A single tryptophan, the only one in the target, lies among the helices that form the binding site on this DUF2508 family protein from Clostridiaceae. The binder is a 67-residue minibinder built on two helices. All structures and effects described here come from computation, and none is measured experimentally.

Target sequence: MRGQQSFSNKEKNMSIIYNISNLLKRVKPDMKNNDFEYEEEMKNLKQAHKEWTQAEIYFESVKDDELIDHAIYNLEAAKKKYFYLLNRVREKIEKEKA

Starting binder sequence: MSERAREVRERLEELAEEFDREMRKVRESLDPEHAPEVLALMDEAESTIGGRLQRPLRRLALAEAAS

Backbone model:
């Protein structure tokens, strides 16, 4: 009877480790190429959105008339990048549908 | 000076119009059942970028009124 309590503690530790291992297996992704490329393009699109927001903040902070043109060029560049990446994501979605 | 402010305002108005037009084109080409994540990101962009373009336009309108 005394040894059963000691074994019960070891069984709890092994069960915790076993449950963590099973959880990690369930988190592993099944598909790689198309999902990875889509997630990379989604990440790039999110970054382009942040860059556009930063360009707007810069424009609002500019007080020097000489810098206003530069701030607007930054906004125009951010817009082009955002829509370039948005259309790349759209094209990947359409290819997977087809 | 006033001509410069007007030119800057017109470029910002063009940016806002192009943003709205391009977002509409992409939305019309997407099936919402197959693109829920990208549509959510576009909603966020419209709520942030679209609203923020009004700040620069208001700033320039105030500068034009002051001149």
């Amino acid at each position: 009877m005394r040894g059963q309590q000691s074994f019960s503690n070891k069984e709890k530790n092994m069960s915790i480790i076993y449950n963590i291992s099973n959880l990690l297996k369930r988190v592993k992704p099944d598909m790689k190429n198309n999902d990875f490329e889509y997630e990379e393009e989604m990440k790039n699109l999110k970054q382009a959105h942040k860059e556009w927001t930063q360009a707007e903040i810069y424009f609002e902070s500019v007080k020097d008339d000489e810098l206003i043109d530069h701030a607007i060029y930054n906004l125009e560049a951010a817009k082009k990048k955002y829509f370039y990446l948005l259309n790349r994501v759209r094209e990947k979605i359409e290819k997977e549908k087809a | 000076m006033s001509e410069r402010a007007r030119e800057v305002r017109e470029r910002l108005e063009e940016l806002a119009e192009e943003f709205d037009r391009e977002m509409r084109k992409v939305r019309e080409s997407l099936d919402p059942e197959h693109a829920p994540e990208v549509l959510a990101l576009m909603d966020e962009a419209e709520s942030t970028i679209g609203g923020r373009l009004q700040r620069p336009l208001r700033r320039l309108a105030l500068a034009e009124a002051a001149s």

Edits always refer to the binder, and target residues are marked as such. Each candidate is made from, and compared with, the working design, the best design up to that point.

## Candidate 1: E22Q and R52I

E22, in helix 1, rests against target F83, while R52, in helix 2, only grazes target E56. Predicted affinity roughly matches that of the working design, which is retained. Q22 keeps the F83 contact, and I52 lies against target T53 and E56. Neither original charge appears essential at this stage.

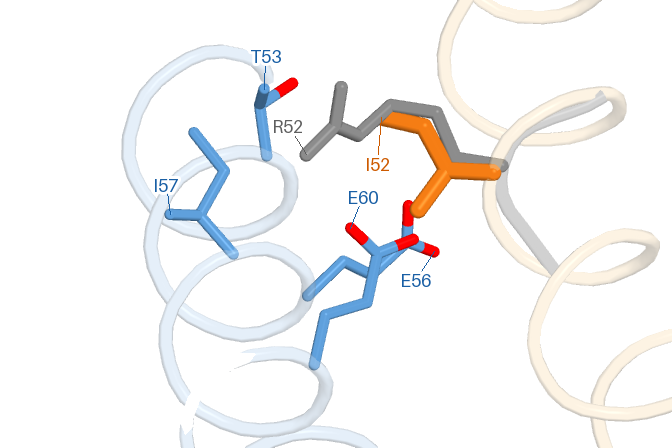
R52I beside target T53, E56, I57 and E60, with the old side chain gray, the new one orange and target residues blue. These views use one predicted model apiece and draw its polar contacts as dashes; the discussion ignores those that don't recur across predictions.

## Candidate 2: E18W and M23Y

In helix 1, E18 forms a salt bridge with target K79, and M23 touches target F83. The model says these edits greatly weaken the interface, and they are dropped. No reliable binding pose emerges. Loss of the charge pair or crowding by either new ring could be responsible.

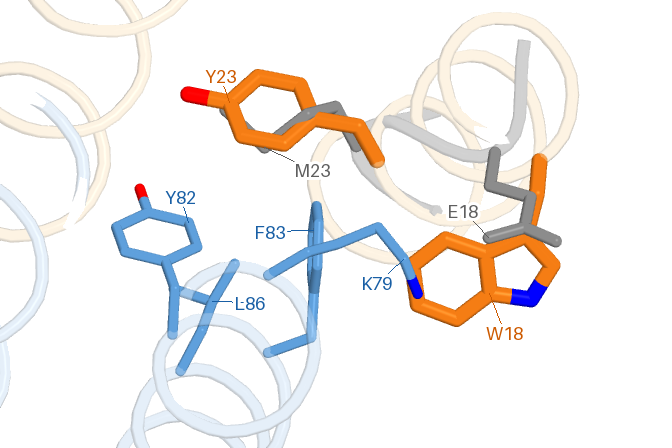
M23Y and E18W, overlaid on the earlier pose, near target K79, Y82, F83 and L86.

## Candidate 3: E18W and V26K

E18W again replaces the partner of target K79, and V26K replaces a valine that meets target L86. With both installed, the binder is predicted to be far inferior and is set aside. The model again cannot place it with confidence. Suspicion falls on the shared E18W, although a charged lysine beside leucine could be harmful too.

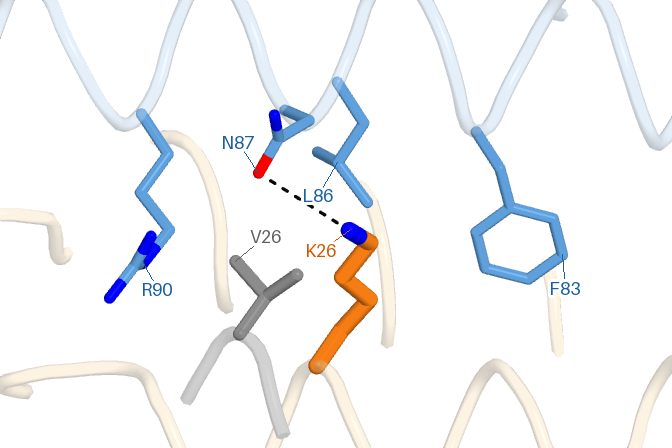
V26K near target F83, L86, N87 and R90.

## Candidate 4: K25E

K25, in helix 1, has no lasting contact with the target. Essentially no effect on affinity is expected, and the working design stands. E25 also stays clear of the target, which probably explains why the charge reversal is tolerated. A new salt bridge between binder E22 and target K79 brings no evident benefit.

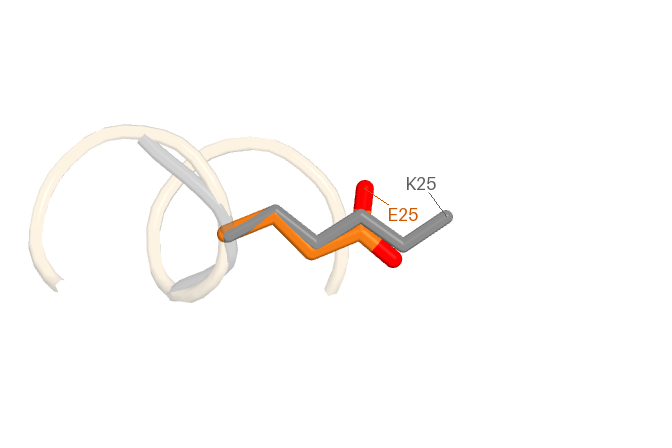
K25E, with no target residue close enough to be drawn.

## Candidate 5: L15I and E22N

L15, in helix 1, sits against target L75, E76 and K79, and E22 against target F83. For this variant, predicted binding improves, and it becomes the working design. I15 retains L75 and E76, and N22 retains F83. Elsewhere, binder R4 gains a salt bridge to target D65, and binder L53 and P56 reach target E56 and E60, respectively. The helices may seat slightly differently, but neither edit can be credited alone.

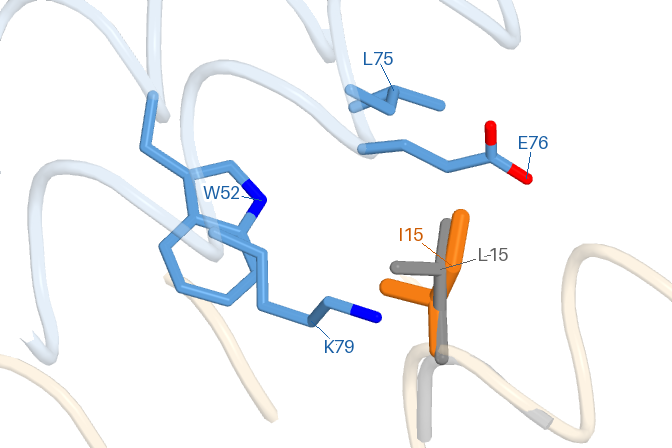
L15I among target W52, L75, E76 and K79.

## Candidate 6: F19I and P56G

F19, in helix 1, contacts target W52 and F83, while P56, in helix 2, contacts target F59 and E60. Computed affinity after these edits is about unchanged, and they are not kept. I19 holds both aromatic partners and adds target K79, whereas G56 loses touch with the target. Gains and losses may cancel, and an aliphatic side chain seems workable at position 19.

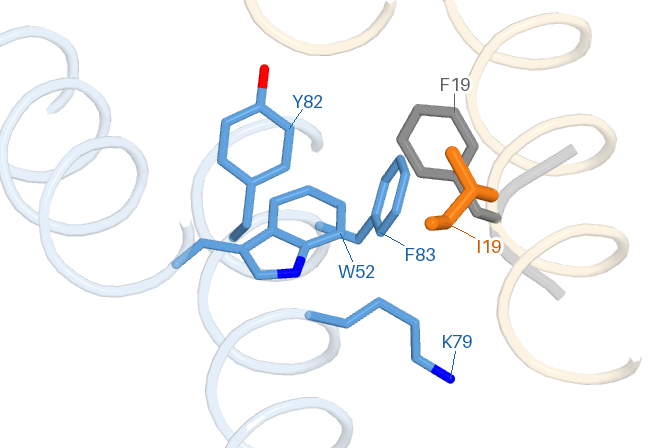
F19I among target W52, K79, Y82 and F83.

## Candidate 7: M23Y

The methionine next to target F83 is now replaced on its own. Predicted affinity falls far below that of the working design, so M23 stays. Y23 still touches F83, but distant contacts are lost, including that of binder V8 with target F59. A rigid ring may shift the binder where flexible methionine fits. This edit could by itself account for candidate 2.

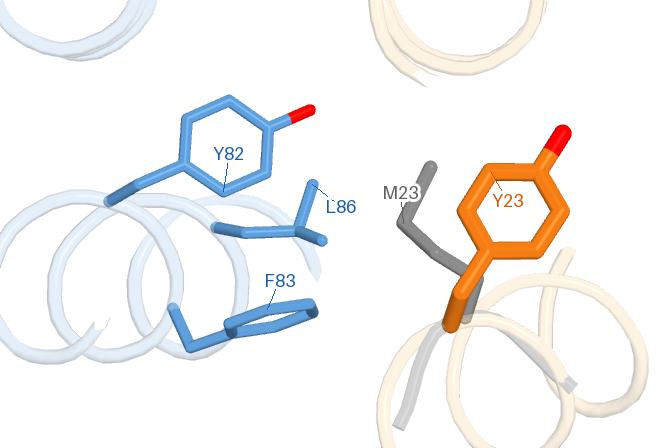
M23Y near target Y82, F83 and L86.

## Candidate 8: V8Y

V8, early in helix 1, nestles against target F59, I68 and I72. The model says V8Y strengthens the interface, and the edit joins the working design. Y8 keeps I68 and I72 and exchanges F59 for target D69, while binder L12 gains target I72. Broader coverage of this patch may here outweigh the loss of binder R4's salt bridges to target D65 and D69.

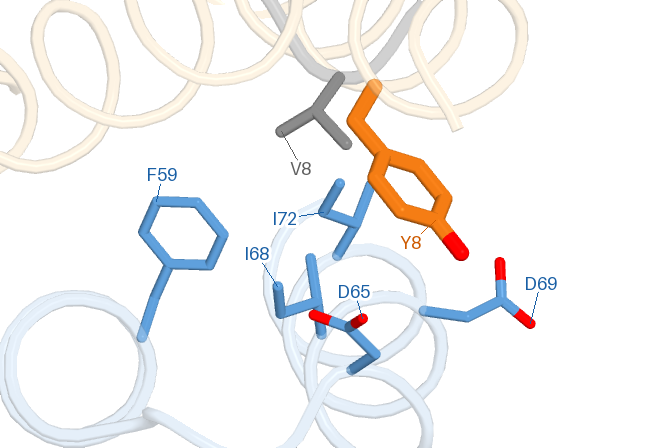
V8Y among target F59, D65, I68, D69 and I72.

## Candidate 9: L30A and E37P

L30, in the connecting loop, leans on target R90 and I93, while E37, in helix 2, brushes target Y38 and M42. With these edits installed, the binder is expected to prove much inferior, and both are rejected. A30 has no stable contact, and P37 only skims target M42. Lost hydrophobic packing, helix distortion by proline, or both could explain the drop.

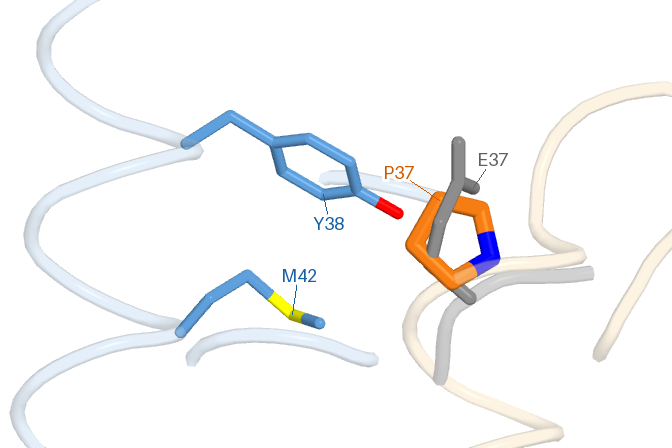
E37P near target Y38 and M42.

## Candidate 10: R11W and F19Y

R11, in helix 1, forms salt bridges with target D69 and E76 and touches target I72. F19 meets target W52 and F83. The predicted effect on affinity is strongly detrimental, and neither edit is kept. W11 contacts target D69, I72 and Y73 and hydrogen-bonds to E76, while Y19 keeps the same aromatic partners. Removing a positive charge from this acidic patch is a plausible cause, though the added hydroxyl may also fit poorly.

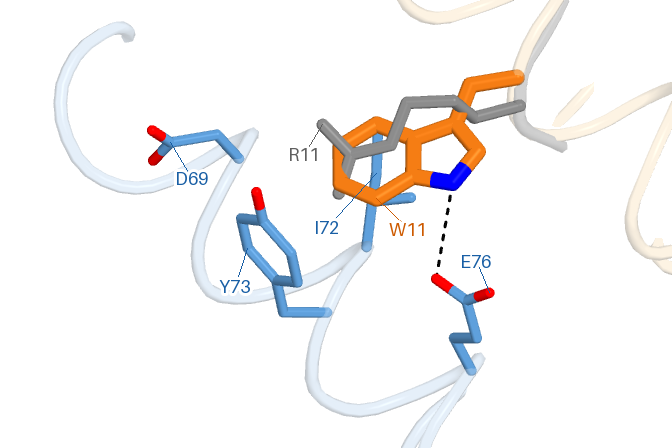
R11W among target D69, I72, Y73 and E76.

## Candidate 11: K25E and P56W

K25 makes no steady contact, and P56 lies against target F59 and E60. For this variant, modelled binding improves, and both edits enter the working design. W56 spreads across target E56, F59, E60 and L75 and hydrogen-bonds to E60. The indole, offering both a broad nonpolar face and an NH donor, is the likelier contributor, since E25 remains out of contact and K25E alone was neutral earlier.

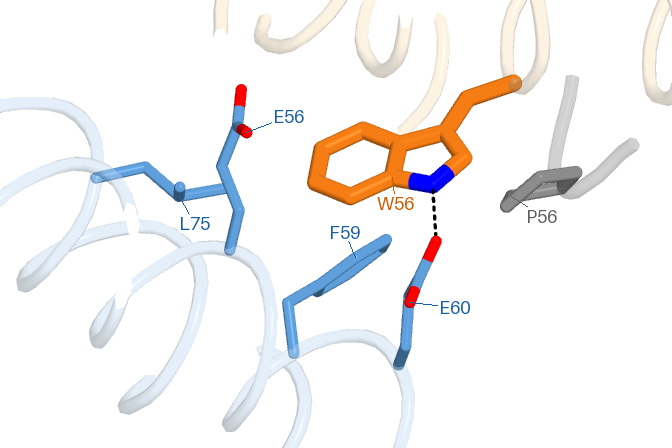
P56W among target E56, F59, E60 and L75, with the old binder overlaid on the new pose.

## Candidate 12: V26D and R52H

V26 touches target L86, and R52 now forms salt bridges with target E56 and E60. Predicted affinity after these edits is reduced, so the working design stands. D26 keeps L86 and pairs with target R90, while H52 hydrogen-bonds to E56 but no longer reaches E60. The new charge pair may not repay the loss of arginine's bridges or the placement of a carboxylate beside leucine.

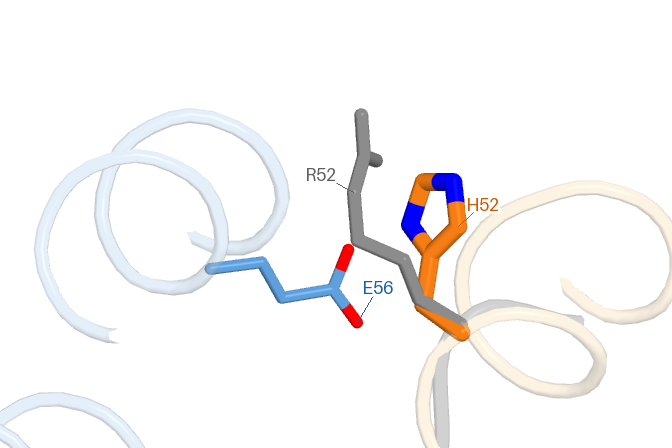
R52H beside target E56, with the old binder overlaid on the new pose.

## Candidate 13: A45S

A45, in helix 2, makes only glancing contact with target H49 and Y82. Computed affinity is on a par with the working design, and alanine is retained. S45 hydrogen-bonds to both residues, but binder T48 loses its bond to H49, so the polar interactions may largely trade off.

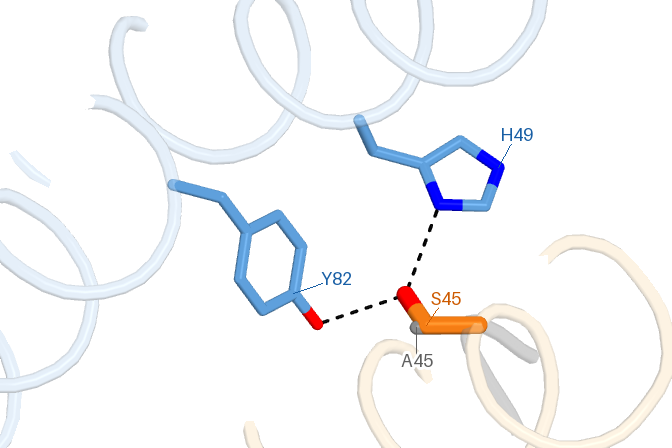
A45S beside target H49 and Y82.

## Candidate 14: M42F and I49V

In helix 2, binder M42 contacts target L86, and I49 rests on target H49, W52 and E56. The model says the pair severely weakens the interface, and it is discarded. No dependable pose is obtained. Phenylalanine may crowd its site, or valine may leave a gap beside W52, but their effects cannot be separated.

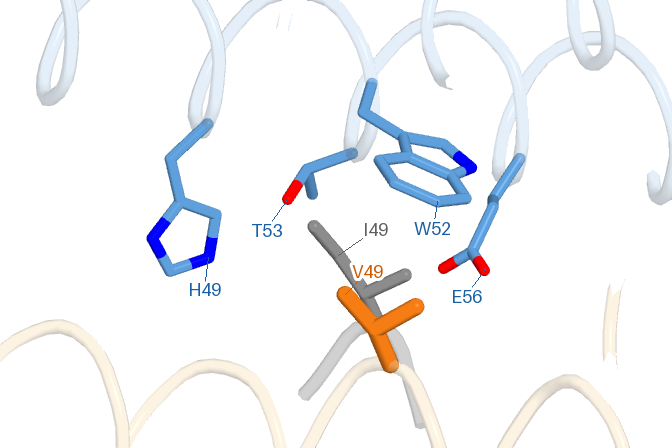
I49V, overlaid on the earlier pose, near target H49, W52, T53 and E56.

## Candidate 15: Y8V and E13A

Y8 covers target I68, D69 and I72, whereas E13, also in helix 1, has no stable partner. With these edits installed, the binder is predicted to be about equivalent, and the working design is kept. V8 contacts target F59 and I72, and A13 remains free. Binder R4 recovers its bridges to target D65 and D69, and binder E7 no longer lies close to the like-charged D69. These changes may compensate for the missing ring.

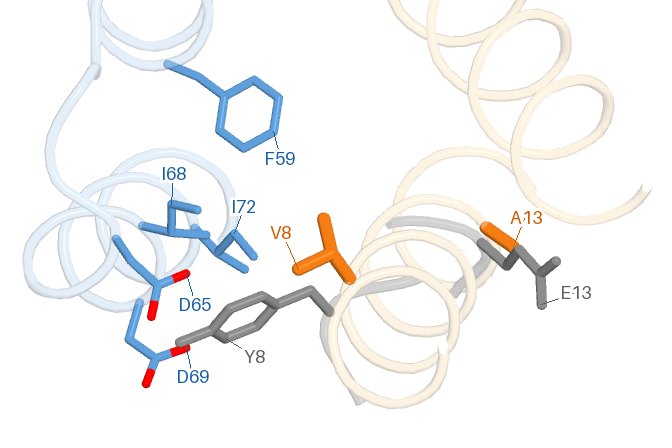
Y8V and E13A, with target F59, D65, I68, D69 and I72.

## Candidate 16: Y8V and W56P

Y8 again leaves its place on target I68, D69 and I72, and W56 is removed from target E56, F59, E60 and L75. The expected effect on affinity is highly detrimental, and both aromatics stay. V8 contacts F59, I68 and I72, and binder R4 regains its bridges, but P56 reaches only F59. Since Y8V is tolerated in candidate 15, loss of the tryptophan is the probable main cause.

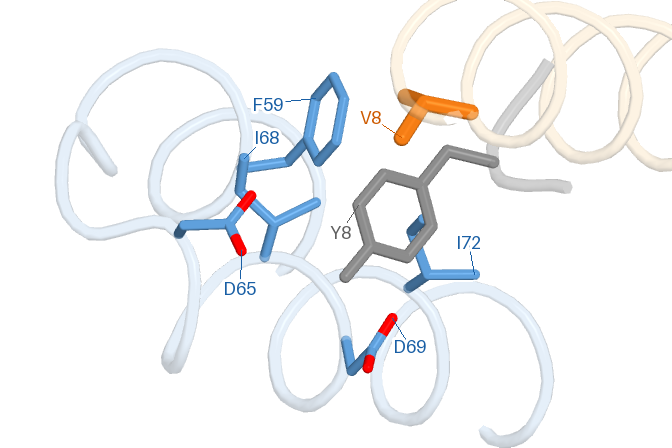
Y8V among target F59, D65, I68, D69 and I72.

## Candidate 17: S29T

S29, at the end of helix 1, lightly touches target R90 and E94. Predicted binding persists essentially unchanged, and the edit is not adopted. T29 hydrogen-bonds to R90, but such a bond at the interface edge probably adds little in competition with water.

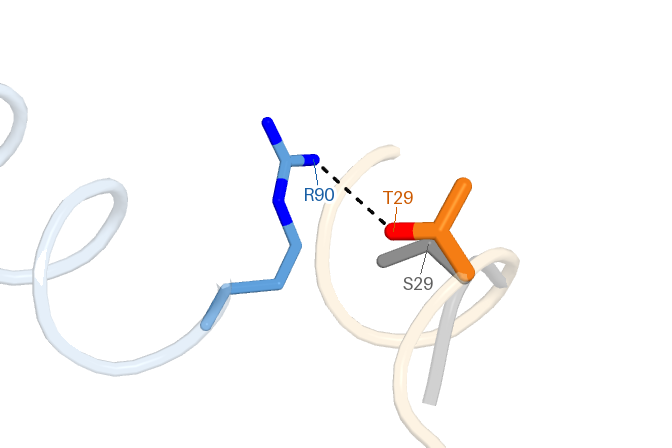
S29T beside target R90.

## Final design and target preferences

The best design is candidate 11, carrying V8Y, L15I, E22N, K25E and P56W. It is predicted to bind far better than the starting design, with a confidently modelled interface.

Final binder sequence: MSERAREYRERLEEIAEEFDRNMREVRESLDPEHAPEVLALMDEAESTIGGRLQRWLRRLALAEAAS

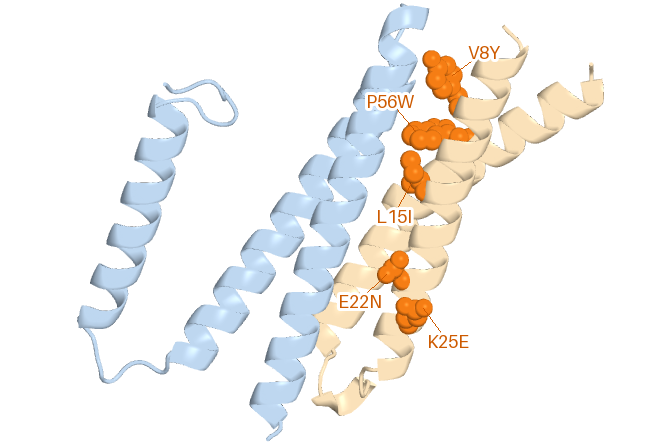
The final complex, with the target pale blue, the binder pale orange and side chains that differ from the start shown as orange spheres.

The predictions favor a hydrophobic strip bordered by complementary charges. Tryptophan at binder position 56 suits target F59, L75 and E60. Target I68 and I72 accept tyrosine at position 8, or valine in some backgrounds. Nonpolar side chains at binder positions 15, 19, 23, 26, 30, 42 and 49 cover the stretch that includes target L75, W52, F83, L86 and I93. Along the borders, the favored design pairs binder R11 with target D69 and E76, binder E18 with target K79, and binder R52 with target E56 and E60.

The clearest edit to avoid is tyrosine at position 23. Charges at 26, tryptophan at 11 or 18, phenylalanine at 42, proline at 37 and shorter side chains at 30 or 49 are also suspect, though each is tested only alongside another edit. Added hydrogen bonds at 29 or 45 offer no predicted advantage.